# Editing a nanobody against a DUF3297 domain-containing protein from Malikia

Target sequence: MSDNRPALPDHLSIDPRSPHHVAAVFEHDIGILFNGKDRSDVCEYCISEGWVKVPAGKTVDRKGFPLLIKLKGQVEVFYR

Starting nanobody (VHH) sequence: EVQLVESGGGLVQAGGSLRLSCVASGIIIRNSMLAWYRQPPGNERDWVATIIRGNKLYADSVKGRFTVSRDNAKNTLYLQMNSLEPEDTATYYCWDYINEIWGQGTLVTVSS

Modelled complex:
Amino acid sequence: MSDNRPALPDHLSIDPRSPHHVAAVFEHDIGILFNGKDRSDVCEYCISEGWVKVPAGKTVDRKGFPLLIKLKGQVEVFYR
Amino acid sequence: EVQLVESGGGLVQAGGSLRLSCVASGIIIRNSMLAWYRQPPGNERDWVATIIRGNKLYADSVKGRFTVSRDNAKNTLYLQMNSLEPEDTATYYCWDYINEIWGQGTLVTVSS
């Protein structure tokens, strides 16, 4: 069996300006389980450190970027 | 110059559907990280959905009901809104993260 999609990294951000952004991964739709629950709002994750960043409440700064909060827990990632 | 123009808003009954469009000019939409936001009356703008390449993110409140997509040939971002609720009433804006520009907005009113 082969899958020519890039391996999902330990640390990944949707923000193209982040050093953790990997453009090739985002050609595909990514699933993220946080404490076993599929979340659709994860903007950044780190598996080894065990956290995700998600939008917080009323959630934009003046430039329209999400204000994010870090949630600690078990992270699993996959391609949909 | 760079411009984003939303359309497709209107009055709809709860349970109904609408599709919003955001037509871009002055940029190539395929190369951008794009989002829909909404501003309920008397409130701040809330994030709804983001699309970057083939990846799509959604606020929990719209997950399963709304779908973000784009048509690169028409340089247009879409928001398909199904199972609308009165809480979805807002002015909907598109946002381009790269060029840091908002559209002018389109009003969606969901009546019960």

The site on this Malikia protein combines nonpolar side chains, including Ile14, Pro16, Phe26 and Ile30, with the charged Arg17 and Glu27, a stretch from Ser40 to Cys43, and a loop bearing Lys63 to Pro66. The nanobody meets it with all three complementarity-determining regions (CDRs) and part of its framework.

All structures and binding effects described here are computed, not measured. Numbering runs sequentially along each chain, without an antibody scheme, and residues belong to the binder unless assigned to the target. Each step edits the incumbent, the best design so far.

## Step 1: Leu33, Pro52 and Tyr55

Leucine in place of Met33, proline in place of Ile52 and tyrosine in place of Asn55 — predicted call: better. In CDR1, Leu33 keeps methionine's contacts with target Ile14 and Pro16. In CDR2, Pro52 touches target Ile14 as well as Phe26. Tyr55 gives up asparagine's hydrogen bonds to the target backbone at Phe26 and Ile30, bonds to it at Val42 instead, and extends its packing from Phe26 and Ile30 to Ile14 and Ile32. Covering this nonpolar patch plausibly helps, although no edit is isolated. All three carry forward.

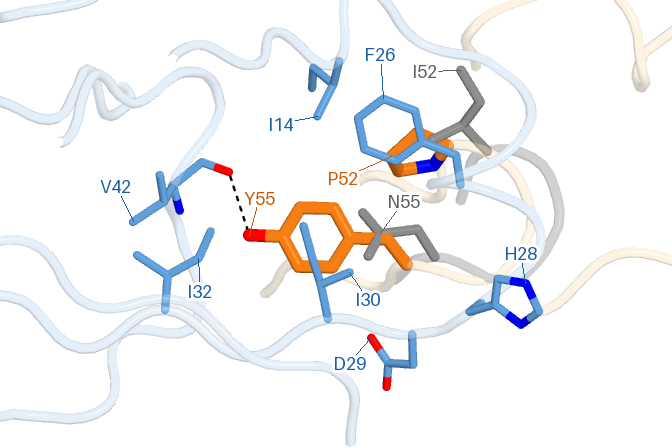
Tyr55 and Pro52 with target Ile14, Phe26, Ile30, Ile32 and Val42; old side chains are gray, new ones orange and target residues blue. Dashes in these pictures mark polar contacts in a single prediction; the text counts only contacts that most of the models share.

## Step 2: Ser55 and Ile57

With serine in place of Tyr55 and isoleucine in place of Leu57, predicted binding trails the incumbent's. Ser55 offers only a backbone hydrogen bond with target Phe26, abandoning the patch the ring covers. Leu57, also in CDR2, rests against target Asp41, Val42 and Cys43, whereas isoleucine merely grazes that area. Either loss could explain the result.

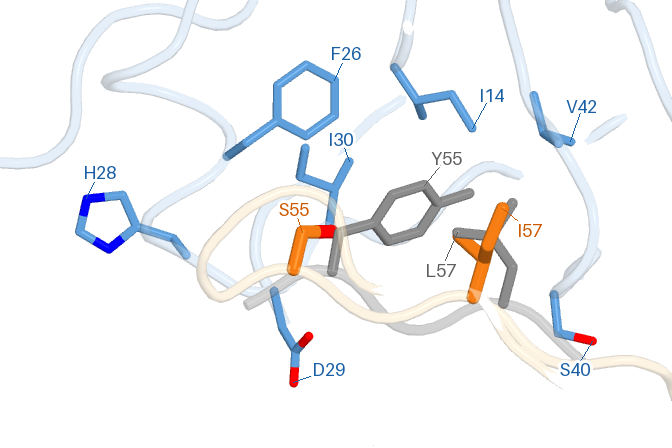
Ser55 and Ile57 with target Ile14, Phe26, Ile30, Ser40 and Val42.

## Step 3: Glu54 and Gly95

The variant with glutamate in place of Gly54 and glycine in place of Trp95 shows poorer computed binding. The nanobody sits differently, and the backbone of CDR2 position 54 bonds with target Ser40 instead of Phe26. In CDR3, removing the tryptophan ring ends its contact with target Phe65. Either edit might cause the shift.

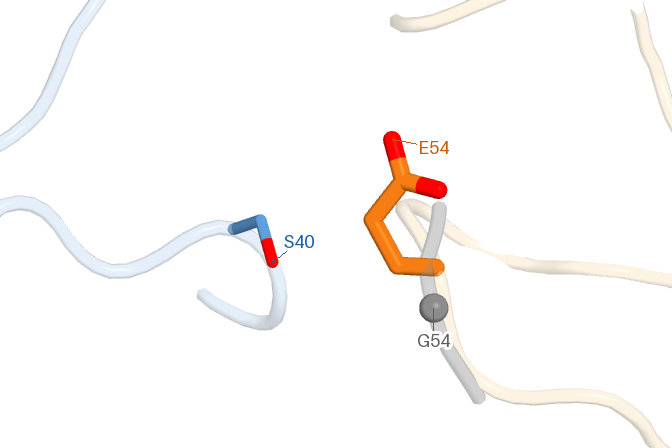
Glu54 with target Ser40, the old binder laid onto the new pose.

## Step 4: Asn57

With asparagine installed in place of Leu57, the binder is expected to prove far inferior. No reliable complex emerges, so the new contacts are unknown. Asparagine is near leucine in size but polar, which suggests that the surface at target Asp41, Val42 and Cys43 needs a nonpolar partner.

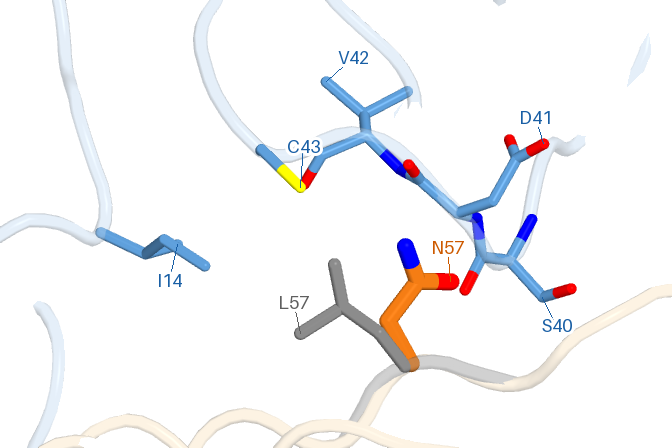
Asn57, laid onto the earlier pose, with target Ile14 and Ser40 to Cys43.

## Step 5: Phe100

For phenylalanine in place of Glu100, the model expects binding to rise. This CDR3 position exchanges contact with target Phe65 for contact with target Arg17 and Lys63, and Tyr55 gains a backbone hydrogen bond with target His28. Arginine and lysine carry their charges on long hydrocarbon stems, and an aromatic ring can interact well with both parts, which may explain the gain. The variant becomes the incumbent.

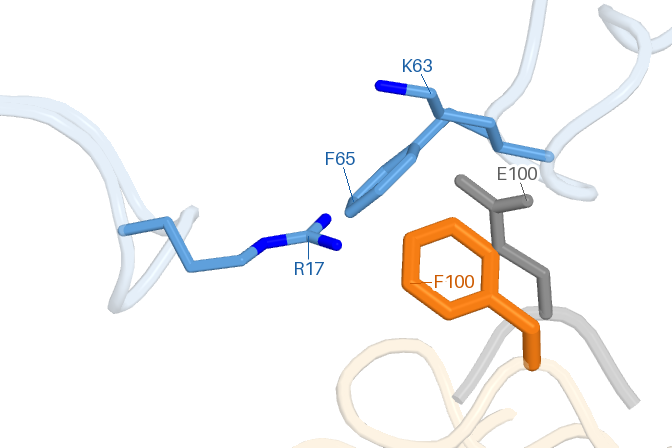
Phe100 with target Arg17, Lys63 and Phe65.

## Step 6: Leu52

Leucine in place of Pro52 — predicted call: far worse. Proline lies against target Ile14, while leucine meets target Asp41 in an altered pose. Size alone is an unlikely cause, since the starting design accommodates isoleucine here. Proline's restricted backbone may hold CDR2 in a shape that suits its present neighbors.

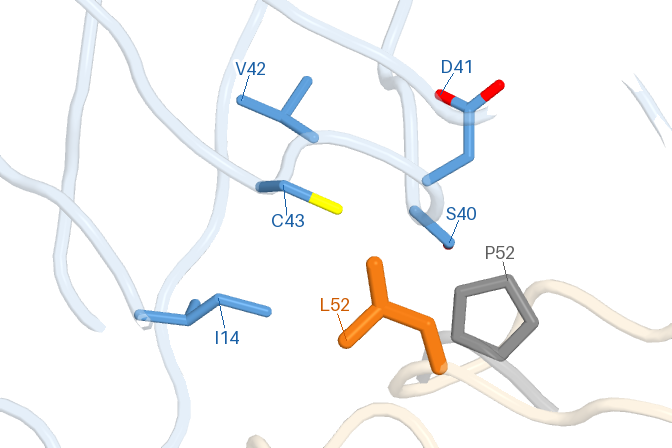
Leu52 with target Ile14 and Ser40 to Cys43, the old binder laid onto the new pose.

## Step 7: Phe97

With phenylalanine in place of Tyr97, modelled binding falls short of the incumbent's. The CDR3 ring stays against target Pro66 but leaves Phe65, and target Arg17 loses both its hydrogen bond to this residue's backbone and its contact with the binder's Phe100. Only a hydroxyl is removed, so it may help indirectly to position the loop.

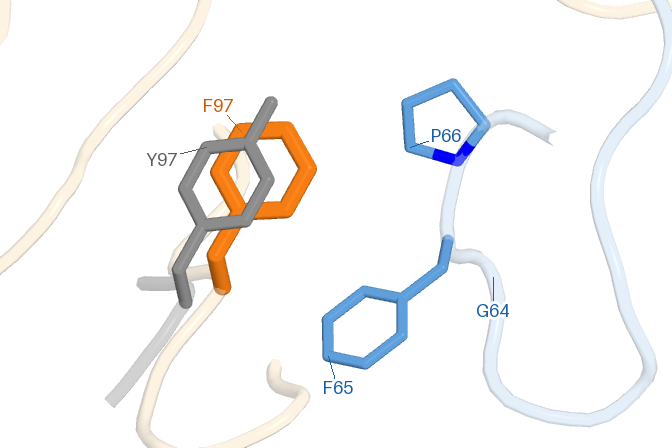
Phe97 with target Gly64, Phe65 and Pro66.

## Step 8: Phe53, Phe57 and Lys97

The variant with phenylalanine in place of both Arg53 and Leu57, and lysine in place of Tyr97, shows far poorer predicted binding. It cannot be placed with confidence. In the incumbent, CDR2's Arg53 touches target Phe26 and forms a salt bridge with target Glu27. Losing that charge, crowding position 57 or putting lysine near target Arg17 could each contribute.

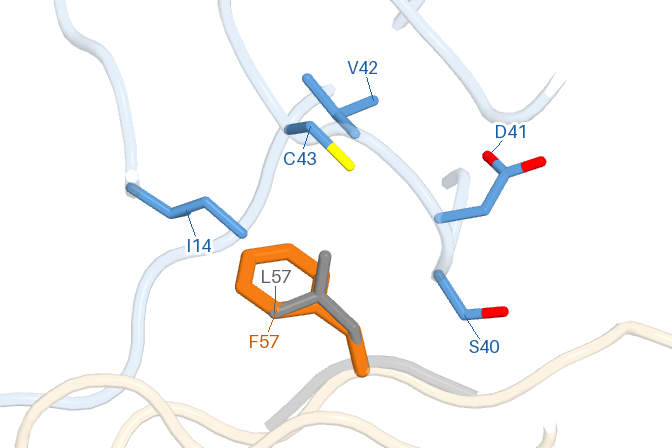
Phe57, laid onto the earlier pose, with target Ile14 and Ser40 to Cys43.

## Step 9: Arg56 and Gly57

With arginine in place of Lys56 and glycine in place of Leu57, the binder is expected to prove much inferior. Its pose is unresolved. Lys56 only brushes target Asp29 and Ser40, and arginine preserves its charge, so the missing leucine side chain is the likelier cause, though the edits are not separated.

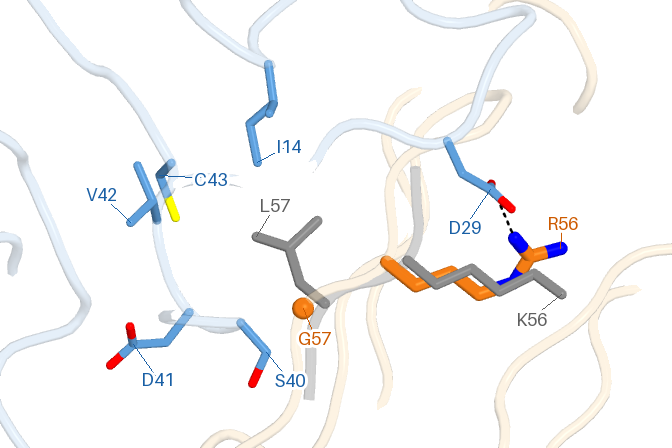
Gly57 and Arg56 with target Ile14, Asp29 and Ser40 to Cys43.

## Step 10: Pro33 and Glu100

For proline in place of Leu33 and glutamate in place of Phe100, the model expects binding to fall. Pro33 keeps target Pro16 but loses Ile14. Glu100 forms a salt bridge with target Arg17 and touches Phe65, replacing the ring's contacts with Arg17 and Lys63. Elsewhere, Trp102 takes over target Pro66 from Tyr97, and Tyr55 loses its bond with target His28. The salt bridge apparently fails to offset the combined losses.

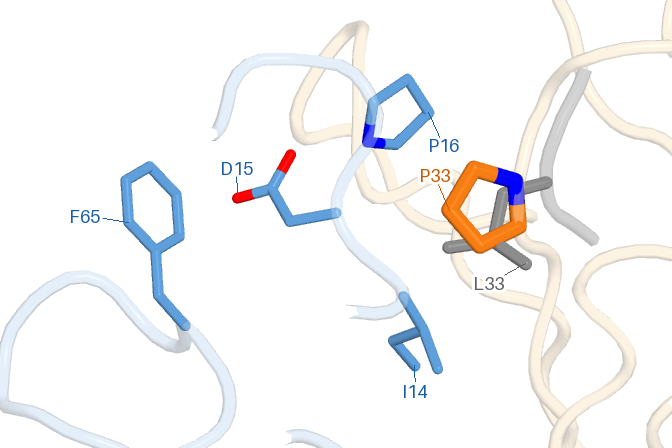
Pro33 with target Ile14, Asp15, Pro16 and Phe65.

## Step 11: Asp33 and Phe58

Aspartate in place of Leu33 and phenylalanine in place of Tyr58 — predicted call: far worse. Asp33 loses target Ile14 and scarcely reaches Pro16, whereas CDR2's Phe58 keeps its backbone's hydrogen bonds with target Ser40. Asp60 also nears the like-charged target Asp41, and Tyr97 loses its bond to target Arg17. A carboxylate facing nonpolar residues is a plausible, unproven cause.

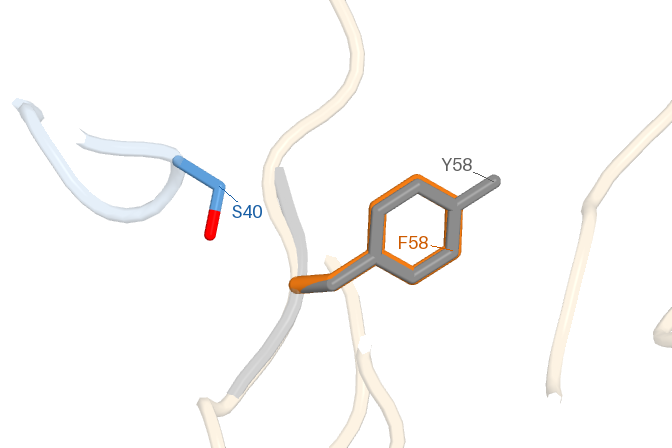
Phe58 with target Ser40.

## Step 12: Thr28 and Ala54

With threonine in place of Ile28 and alanine in place of Gly54, predicted binding surpasses the incumbent's. Ala54 retains the backbone hydrogen bond with target Phe26 and adds contact with target His28, although Tyr55 loses its bond to that histidine. Position 28, in CDR1, has no consistent target contact before or after. The added methyl offers the visible explanation, but an indirect effect of threonine remains possible. Both edits carry forward.

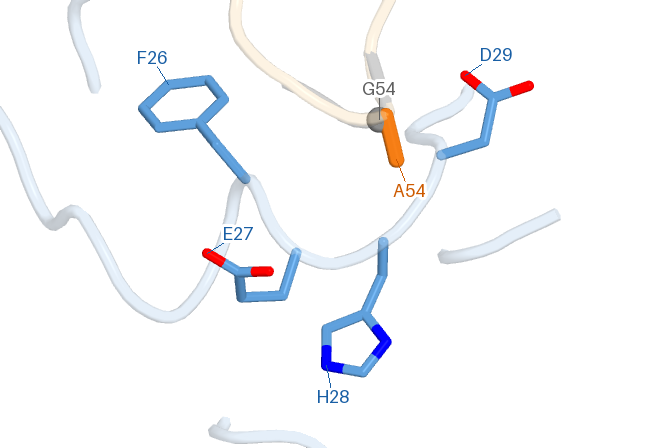
Ala54 with target Phe26, Glu27, His28 and Asp29.

## Step 13: Asp33 and Glu58

The variant with aspartate in place of Leu33 and glutamate in place of Tyr58 shows much poorer computed binding. No dependable arrangement is found. In the incumbent, Leu33 touches target Pro16 and the Tyr58 backbone bonds with target Ser40. The new acids may be ill suited to the nonpolar proline and to nearby target Asp41, respectively.

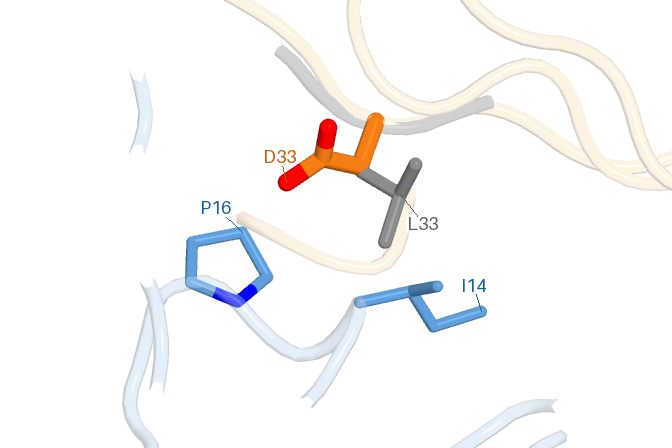
Asp33, laid onto the earlier pose, with target Ile14 and Pro16.

## Step 14: Val57, Glu98 and Gly100

With valine in place of Leu57, glutamate in place of Ile98 and glycine in place of Phe100, the binder is expected to prove greatly inferior. The shorter valine keeps target Asp41 but loses Ile14 and Cys43. In CDR3, position 98 leaves target Pro16 and position 100 leaves target Lys63. The binder's Trp47, Tyr58 and Lys63 also lose contacts at target Ser40 or Asp41, suggesting a general loosening.

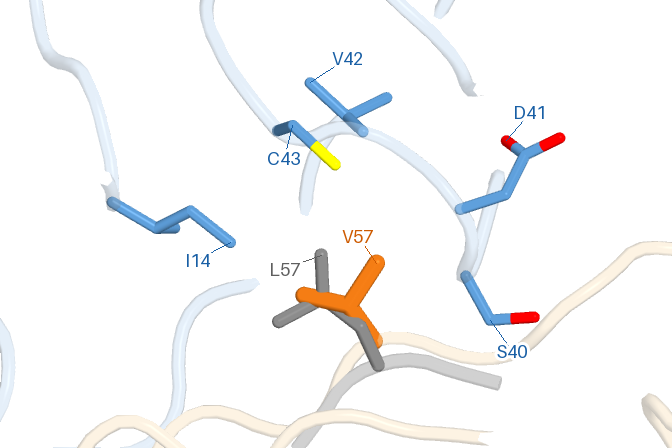
Val57 with target Ile14 and Ser40 to Cys43.

## Step 15: Gln54 and Gly55

For glutamine in place of Ala54 and glycine in place of Tyr55, the model expects binding to fall steeply. The complex is too uncertain to yield contacts. Glycine has no side chain to cover target Ile14, Phe26, Ile30 and Ile32, and glutamine may fit poorly where alanine meets target His28.

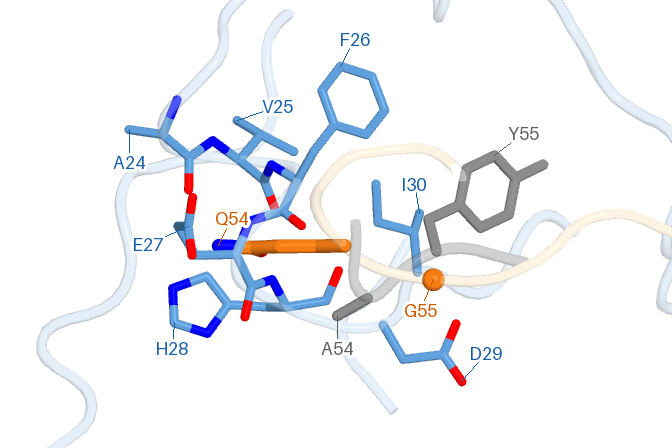
Gly55 and Gln54, laid onto the earlier pose, with target Ala24 to Ile30.

## Step 16: Gly54 and Asn55

Glycine in place of Ala54 and asparagine in place of Tyr55 — predicted call: far worse. Both edits restore starting residues. Gly54 loses target His28. Asn55 recovers its hydrogen bonds to the target backbone at Phe26 and Ile30 but forfeits Ile14, Ile32 and the Val42 bond. The restored bonds seem a poor exchange for side-chain coverage.

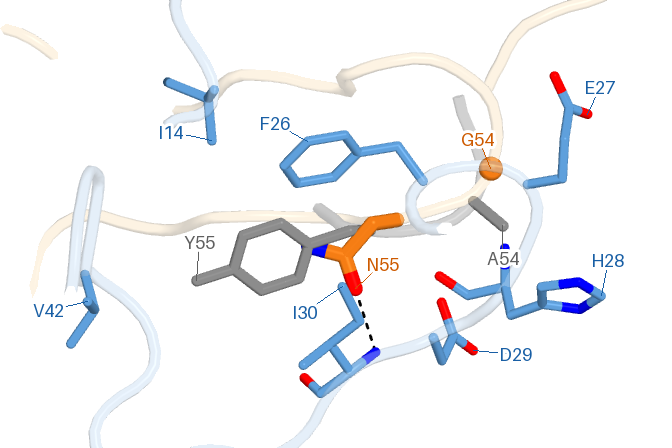
Asn55 and Gly54 with target Ile14, Phe26, His28, Ile30 and Val42.

## The resulting design

The overall best is the design from step 12, which carries Thr28, Leu33, Pro52, Ala54, Tyr55 and Phe100. It is predicted to bind far better than the start, with a confidently modelled interface.

Final sequence: EVQLVESGGGLVQAGGSLRLSCVASGITIRNSLLAWYRQPPGNERDWVATIPRAYKLYADSVKGRFTVSRDNAKNTLYLQMNSLEPEDTATYYCWDYINFIWGQGTLVTVSS

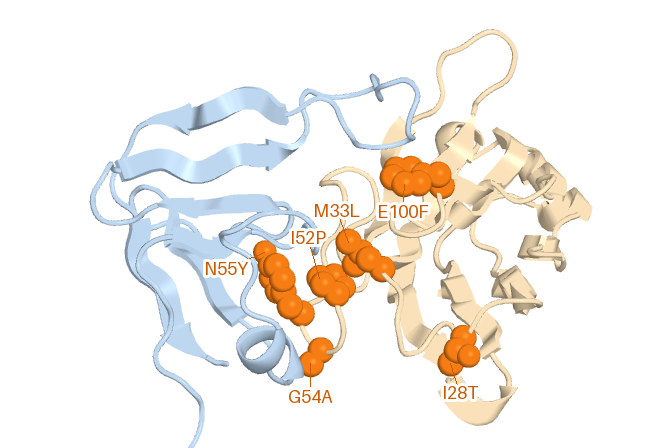
The whole final complex, with the target pale blue, the binder pale orange and side chains that differ from the start as orange spheres.

## What this target wants

The predictions favor a closely fitted CDR2: proline at 52 beside target Ile14, tyrosine at 55 across the target's Ile14, Phe26, Ile30 and Ile32, and leucine at 57 against target Asp41 and Cys43. A small alanine at 54 appears to suit target His28, while Arg53 pairs with target Glu27. Beyond CDR2, they favor nonpolar side chains at 33 and 98 against target Pro16, tyrosine at 97 by target Phe65, and phenylalanine over glutamate at 100, despite the basic target residues nearby. Single edits support the choices at 52, 57, 97 and 100; the rest are inferred from combinations.

The predictions disfavor designs that shrink position 55, replace Pro52 with leucine, or put acids at 33 or 98 or long polar side chains at 54. Leu57 is best kept, since every tested variant that replaces it, whether with a smaller, larger, polar or differently branched residue, is predicted to bind less well.